# A helical minibinder against a PilZ domain protein

## The starting design and how it sat

The target was a PilZ domain-containing protein from an unclassified member of Candidatus Omnitrophota, and its sequence may represent a single domain. The binder was a 66-residue helical miniprotein. Every structure and binding effect described here was predicted by computer, and none was measured.

Target sequence: MEERRKFVRLDTRLQMQCTVLPTGTTKATVSKDIGGGGICLFSDKPLTAGTRVQVAMKLPDKEQPVNFVGEVVGCDQYEVIGKAERQHSIEAGVRFVEISPQDRDAVMQYVILQMKSPGP

Starting design: MTLAEKAEKILETMMKIQDKKLEKLEEYAKKGKISQQTVDLAQVMFEKKDYKFEQFIEELKKEEAQ

The predicted pose of the binder on its target:
């Protein structure tokens, strides 16, 4: 098999600002998971695969946010239980397209540090 | 063979060695000798090493393109 190994993903809720390109509409959201190749984020609307996004993601131990351009690779929509009206949770997978080496290293380092400190 | 092409082959060899190490670590996790978190940590550390080596290869390609 000549396939590349998938990146490890850390299930974590990191705050971020997401701007759908080229419209420039910016929304606050949170991650579902992160890894060395990209992230999964929650969205209020379905995003078409191929959509470009500009993301500023806050890491707890870093003063400046991580910034990248990503591409939506897919979207999953889930129904939210417990309301009289139907509500949906939307998860969008985003791969890194443009990210500085320093910021990509910061993401990988954060994943490593969180895995080394699994409690409480 | 260019220096960049040699470095790409070294990276491929590194990744094959990493895969074999991860296979052995997965066997230990199945036996309960280590946690799955330990295996995942090793994989993330390999991913970071690979990324740094890829950056090195890209610099070699830039120099060779002149």

The binder lay against two parts of the target: a loop near the N-terminus, from Arg4 to Val8, and a helical stretch from Pro101 to Lys116. Its second helix supplied most of the contacts. Along that helix, Asp40, Leu41, Val44 and Met45 met a largely nonpolar patch formed by the target's Val8, Val111, Ile112 and Met115. Further on, the binder's Lys48, Tyr51 and Gln55 covered the target surface from Gln109 back to Pro101.

The binder's Gln43 and Glu47 hydrogen-bonded to the backbone of the target loop, and its Glu54 paired with the loop's Arg4. From the first helix, Asp19 reached the target's Arg5. In each round, a script made one mutation in the best design so far, and the variant was compared with that design.

## The arginine loop and the nonpolar patch

Round 1 put glutamate in place of Asp19, in the binder's first helix, and the predicted affinity was compromised. Aspartate had formed a salt bridge with the target's Arg5, whereas glutamate only grazed that residue. The charge was the same, so the extra methylene probably left the carboxylate poorly placed for the pairing. Asp19 was kept.

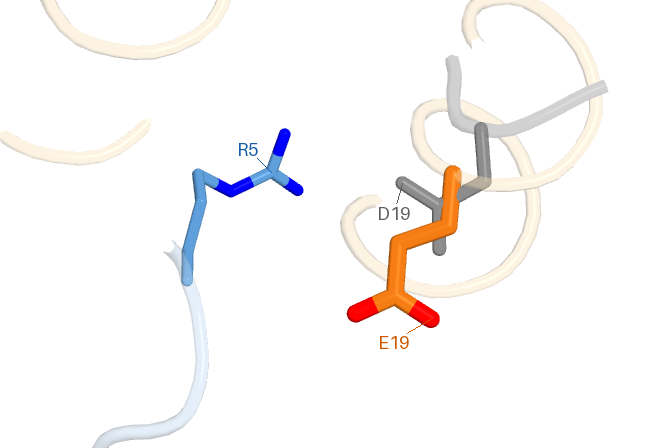
Glutamate in place of the binder's Asp19 near the target's Arg5, with the old side chain in gray, the new one in orange and target residues in blue. Here and below, any dashes link polar atoms that lie close in one sampled model; only those that persist from model to model count as bonds in the text.

In round 2, tyrosine in place of Val44 made the binder stick to the target far less tightly, according to the prediction. Valine had sat in the middle of the second helix's binding face, against the target's Val8, Val111, Ile112 and Met115. With tyrosine, the binder could not be placed reliably on the target. A large ring probably had no room between the two surfaces, and the mutation was dropped.

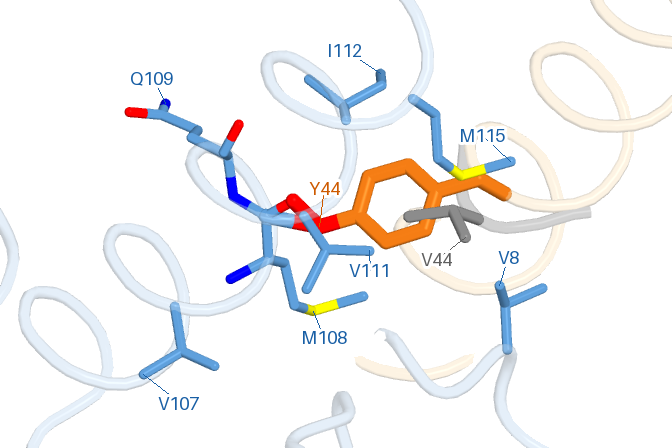
Tyrosine in place of the binder's Val44, with target residues including Val8, Val111, Ile112 and Met115.

With phenylalanine in place of Val44 in round 3, the modelled complex seemed far more loosely bound. The valine's nonpolar contacts again gave way to an uncertain binding arrangement. Phenylalanine lacks tyrosine's hydroxyl and should suit nonpolar neighbors chemically, so the shared outcome pointed to bulk as the likely problem. Val44 stayed.

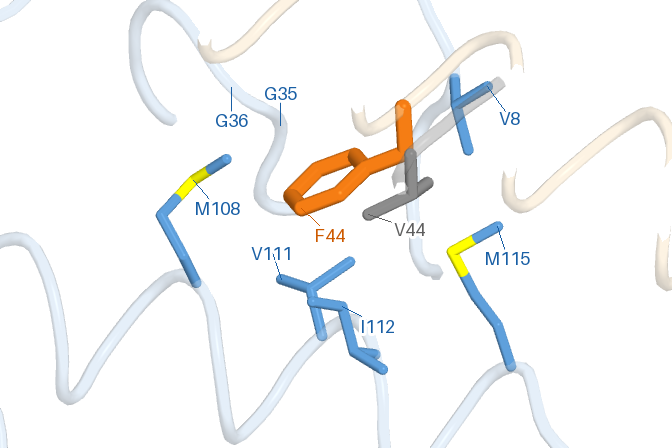
Phenylalanine in place of the binder's Val44, with target residues including Val8, Met108, Val111, Ile112 and Met115.

Round 4 examined tryptophan in place of Asp19, and predicted binding was diminished by it. The salt bridge to the target's Arg5 became a marginal contact, and the binder's Lys48 also lost its salt bridge to the target's Asp105. An indole ring can stack against arginine, but it did little of that here. Together with round 1, this suggested that the site preferred a short acidic side chain, and Asp19 was retained.

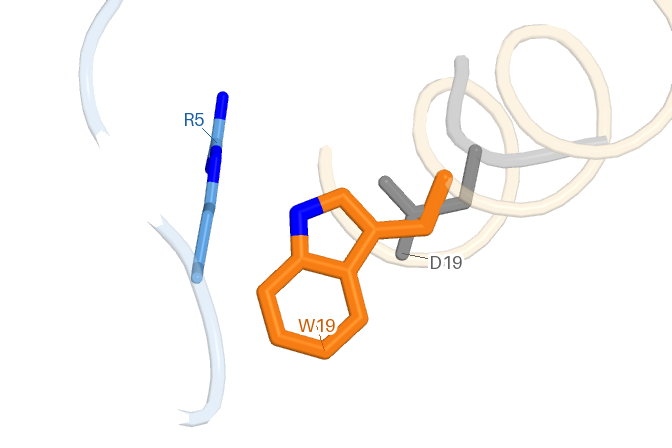
Tryptophan in place of the binder's Asp19, beside the target's Arg5.

## The loop backbone and the face of the target helix

In round 5, methionine in place of Glu47 severely hindered predicted binding. From the second helix, the glutamate had rested against the target's Phe7 and hydrogen-bonded to the backbone of its Val8. The variant had no dependable position on the target. Methionine has similar reach but is a poor hydrogen-bond acceptor, so it probably could not anchor the loop. It was not adopted.

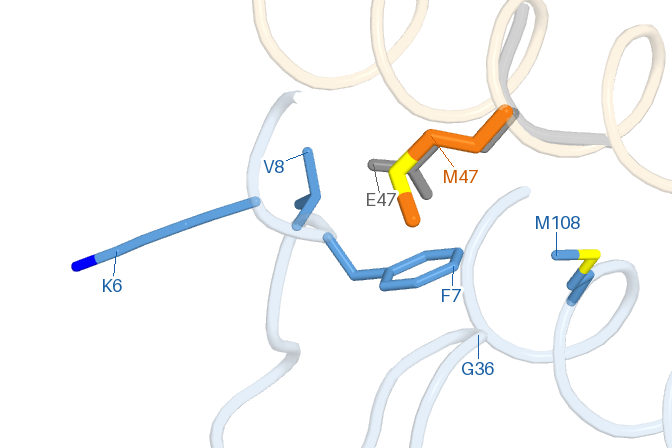
Methionine in place of the binder's Glu47, overlaid on the earlier design's pose, with target residues including Lys6, Phe7 and Val8.

Round 6 tried serine in place of Glu47, and the computed affinity sank far below that of the best design so far. Once more, no convincing complex emerged. Serine can form hydrogen bonds, but it is uncharged and was probably too short to reach the target's Val8 backbone or cover Phe7 as glutamate had. Polarity alone did not appear to be enough, and Glu47 remained.

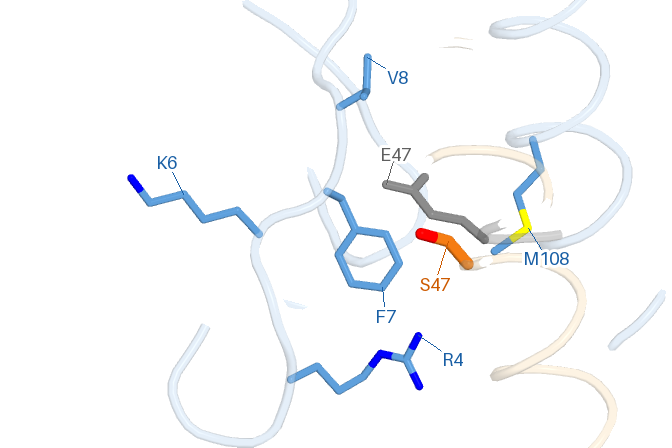
Serine in place of the binder's Glu47, with target residues including Lys6, Phe7 and Val8.

Introduced in round 7, alanine in place of Val44 improved the predicted affinity. Where valine had pressed against the target's Val8, Val111, Ile112 and Met115, alanine touched them only lightly. Elsewhere, the binder's Met15 gained a backbone hydrogen bond with the target's Arg5 and its Lys48 came to rest against Gln109, while its Gln55 lost contact with Pro101.

The thinner contact at position 44 did not by itself explain the gain. One reading, consistent with both aromatic variants, was that even valine slightly crowded the patch and that alanine let the whole helix settle better. Ala44 was carried forward.

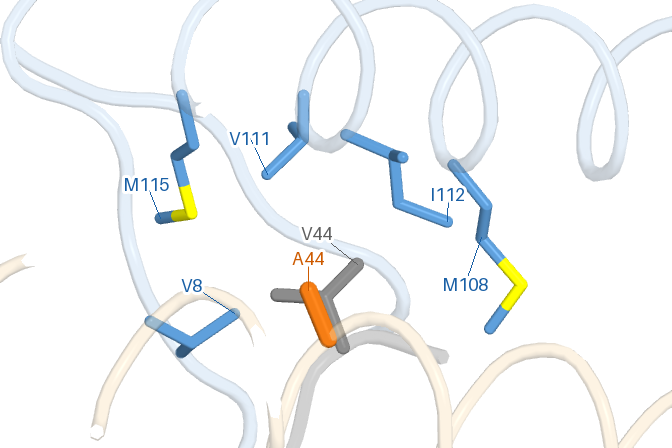
Alanine in place of the binder's Val44, with the target's Val8, Met108, Val111, Ile112 and Met115.

In round 8, arginine in place of Tyr51 was predicted to make the binder stick far less tightly. The tyrosine, further along the second helix, had lain against the target's Arg104 and Met108. With arginine, the binder's placement became unreliable. The mutation removed an aromatic surface and brought a positive charge close to the target's Arg104, and either could have been responsible. Tyr51 was left in place.

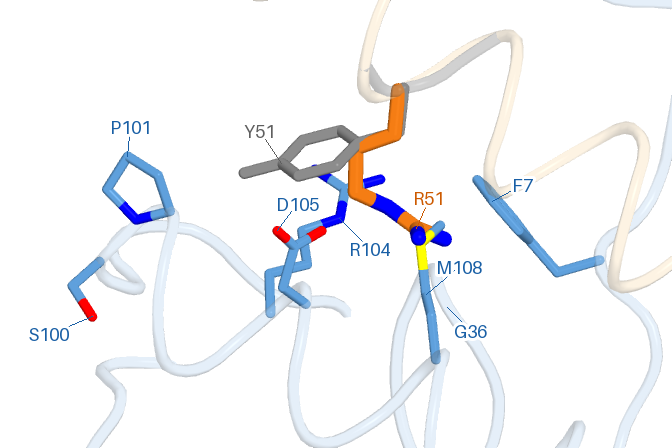
Arginine in place of the binder's Tyr51, overlaid on the earlier design's pose, with target residues including Pro101, Arg104, Asp105 and Met108.

With valine in place of Glu47 in round 9, the predicted complex seemed far more loosely bound. In the Ala44 design, glutamate touched both Phe7 and Val8 of the target and still held its hydrogen bond to the Val8 backbone. The valine variant yielded no trustworthy binding mode. Like methionine and serine, it lacked a carboxylate at the end of a long side chain, which was probably what this loop required. Glu47 was kept.

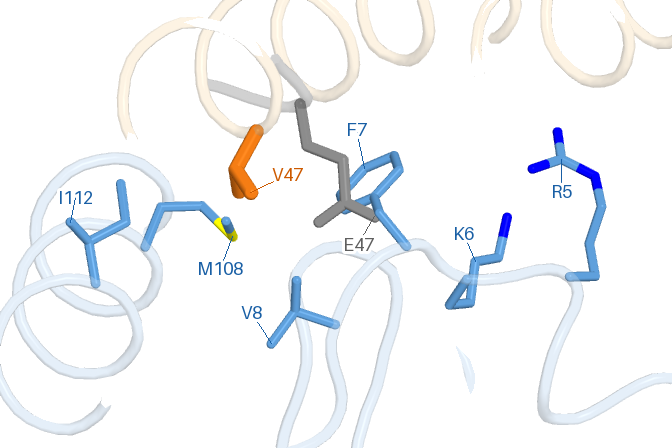
Valine in place of the binder's Glu47, with target residues including Lys6, Phe7 and Val8.

Round 10 examined glycine in place of Met45, and predicted binding was greatly diminished. Methionine had made a hydrophobic contact with the target's Ile112, and without it the position of the binder was uncertain. Glycine both removes the side chain and tends to destabilize a helix, so this round could not separate lost contact from weakened structure. The mutation was discarded.

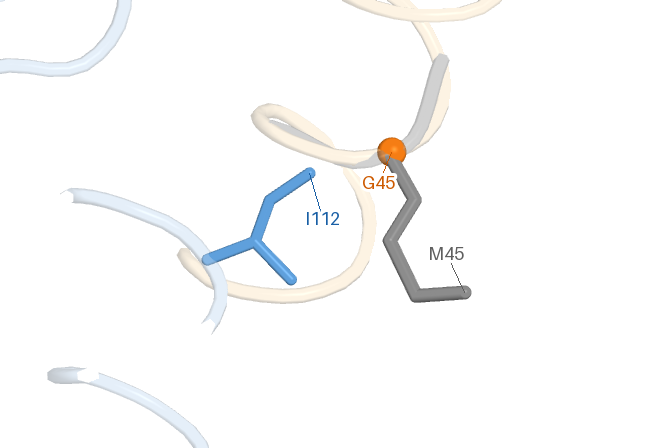
Glycine in place of the binder's Met45, overlaid on the earlier design's pose, with the target's Ile112.

In round 11, asparagine in place of Asp40 was roughly neutral for predicted binding. Aspartate, early in the second helix, had leaned on the target's Val8 and Met115. Asparagine kept only the Met115 contact, while the binder's Met15 gained one with the target's Arg4. The two side chains are similar in shape, and the result suggested that the negative charge mattered little here. The best design so far kept Asp40.

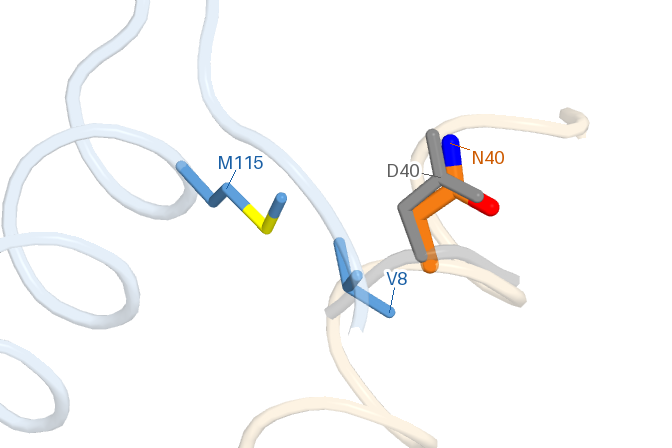
Asparagine in place of the binder's Asp40, with the target's Val8 and Met115.

## The surface around the target's Asp105

Round 12 put tyrosine in place of Lys48, and the computed affinity rose above that of the best design so far. In the Ala44 design, lysine had lain along the target's Met108, Gln109 and Ile112, without the salt bridge to Asp105 seen at the start. Tyrosine kept those contacts, extended them to Asp105, and hydrogen-bonded to both Asp105 and Gln109. Its ring and hydroxyl appeared well matched to a surface that was partly nonpolar and partly polar.

Nearby, the binder's Tyr51 gained a hydrogen bond to the backbone of the target's Pro101. The binder's Met15 lost its backbone hydrogen bond with Arg5, and its Leu41 lost contact with Ile112. Tyr48 was carried forward alongside Ala44.

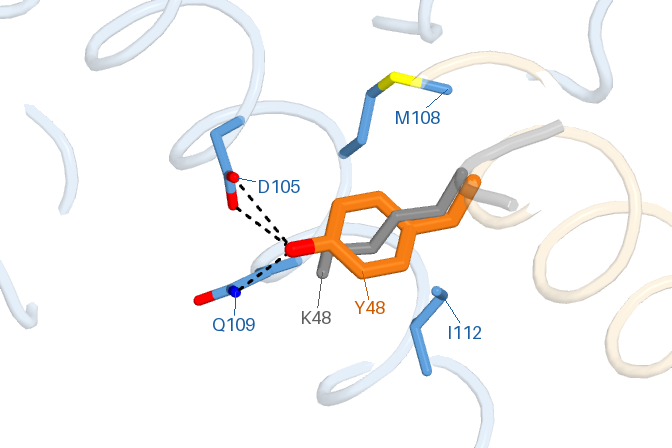
Tyrosine in place of the binder's Lys48, with the target's Asp105, Met108, Gln109 and Ile112.

Introduced in round 13, phenylalanine in place of Tyr51 gave an improved affinity in the prediction. Tyrosine had contacted the target's Arg104, Asp105 and Met108 and hydrogen-bonded to the Pro101 backbone. Phenylalanine gave up that bond, kept the other contacts and rested directly against Pro101. The hydroxyl may have cost more to bury than its hydrogen bond returned. Read with the arginine variant, this suggested that the ring was the valuable part, and Phe51 was carried forward.

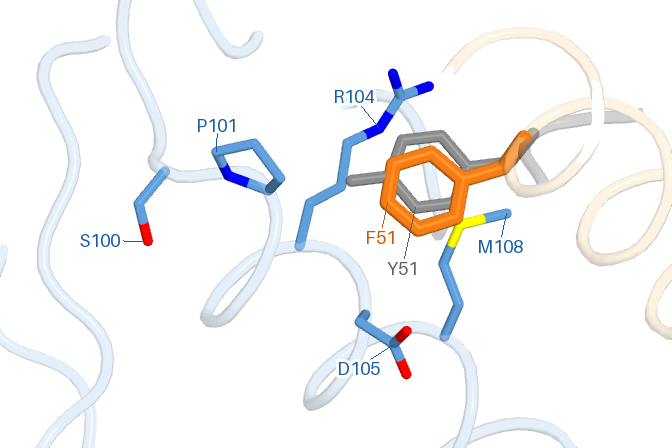
Phenylalanine in place of the binder's Tyr51, with target residues including Pro101, Arg104, Asp105 and Met108.

In round 14, arginine in place of Lys52 left the binder predicted to stick about as tightly as before. By this stage, the lysine in the second helix formed a salt bridge with the target's Asp105, which arginine only brushed. The pairing may have contributed little, as is common for salt bridges at an exposed edge, or the retained positive charge may have been sufficient. Lys52 stayed.

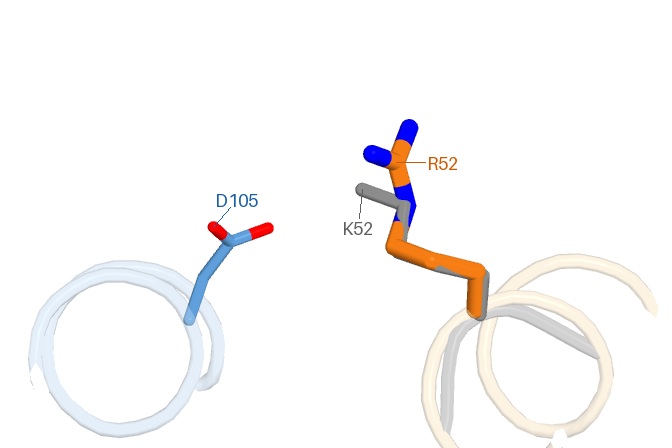
Arginine in place of the binder's Lys52, beside the target's Asp105.

## The nonpolar patch and the first helix

With glycine in place of Ala44 in round 15, the modelled complex seemed more loosely bound. Alanine's light contacts with the target's Val111 and Met115 disappeared, leaving only faint ones with Val8 and Ile112. The methyl group probably filled a small space and helped keep the helix ordered. Across the residues tried here, the apparent preference was for a side chain that was small but still present, and Ala44 was retained.

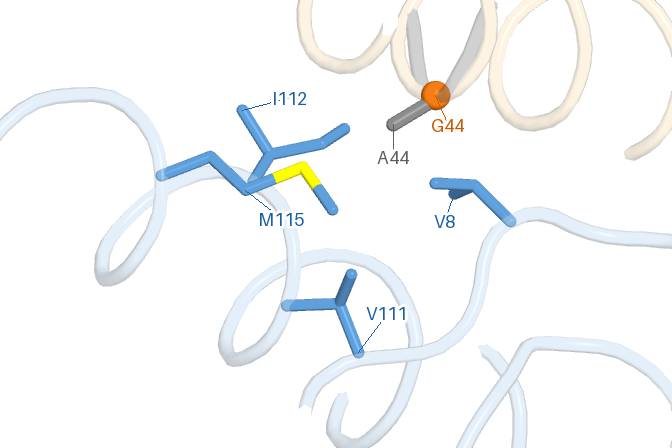
Glycine in place of the binder's Ala44, with the target's Val8, Val111, Ile112 and Met115.

Round 16 examined tyrosine in place of Glu23, and predicted binding was essentially unaffected. The glutamate, in the first helix, had only skimmed the target's Arg5, and tyrosine made no persistent contact with the target. The position seemed too peripheral for either charge or a ring to matter much. Glu23 was kept.

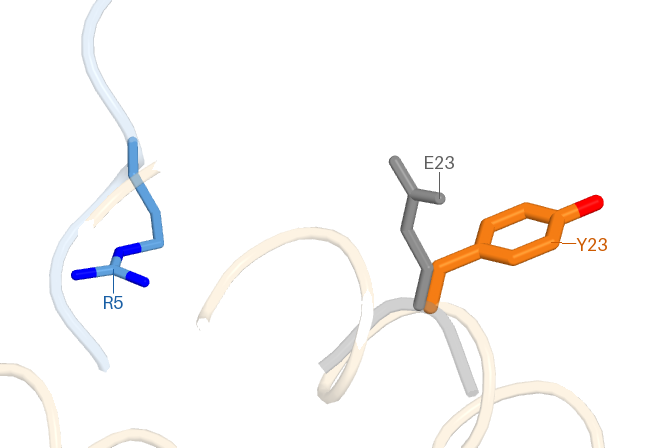
Tyrosine in place of the binder's Glu23, near the target's Arg5.

## The final design

The best design overall came from round 13 and carried alanine in place of Val44, tyrosine in place of Lys48 and phenylalanine in place of Tyr51. It was predicted to bind far better than the starting design, and its interface was modelled with confidence.

Final design: MTLAEKAEKILETMMKIQDKKLEKLEEYAKKGKISQQTVDLAQAMFEYKDFKFEQFIEELKKEEAQ

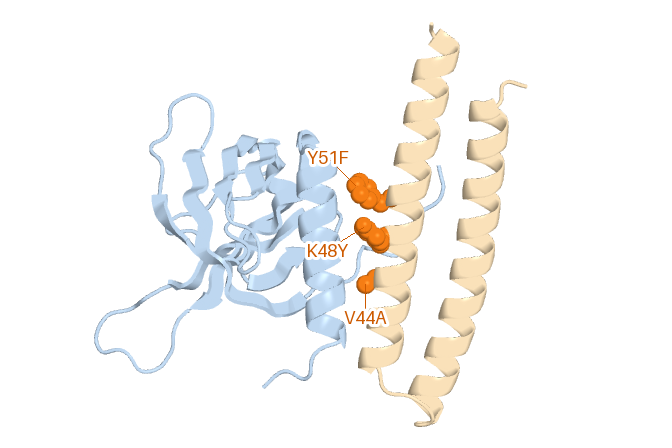
The whole final complex, with the target in pale blue, the binder in pale orange and the side chains that differ from the start as orange spheres.

## What this target wanted from a binder

Along the target helix, the predictions favored a second binder helix with a small side chain at the nonpolar patch and aromatic rings further on. Alanine suited binder position 44, facing the target's Val8, Val111, Ile112 and Met115. Tyrosine at 48 combined nonpolar contact with hydrogen bonds to the target's Asp105 and Gln109, and phenylalanine at 51 covered the surface from Pro101 to Met108. Methionine at 45 was worth keeping against the target's Ile112, although only glycine was tried there.

At the target loop, the predictions favored acidic side chains of the appropriate length: glutamate at binder position 47 for the Val8 backbone, and aspartate at 19 for Arg5. In the final model, the binder's Asp19 and Asp50 also paired with the target's Arg4, and its Gln43 bonded to the Lys6 backbone, though positions 43 and 50 were never varied. Binder positions 23, 40 and 52 each tolerated the one substitution tried, without gain.

The largest predicted losses came from aromatic rings at 44, glycine at 45, arginine at 51 and every tested replacement of Glu47. Glycine at 44, and glutamate or tryptophan at 19, were also disfavored.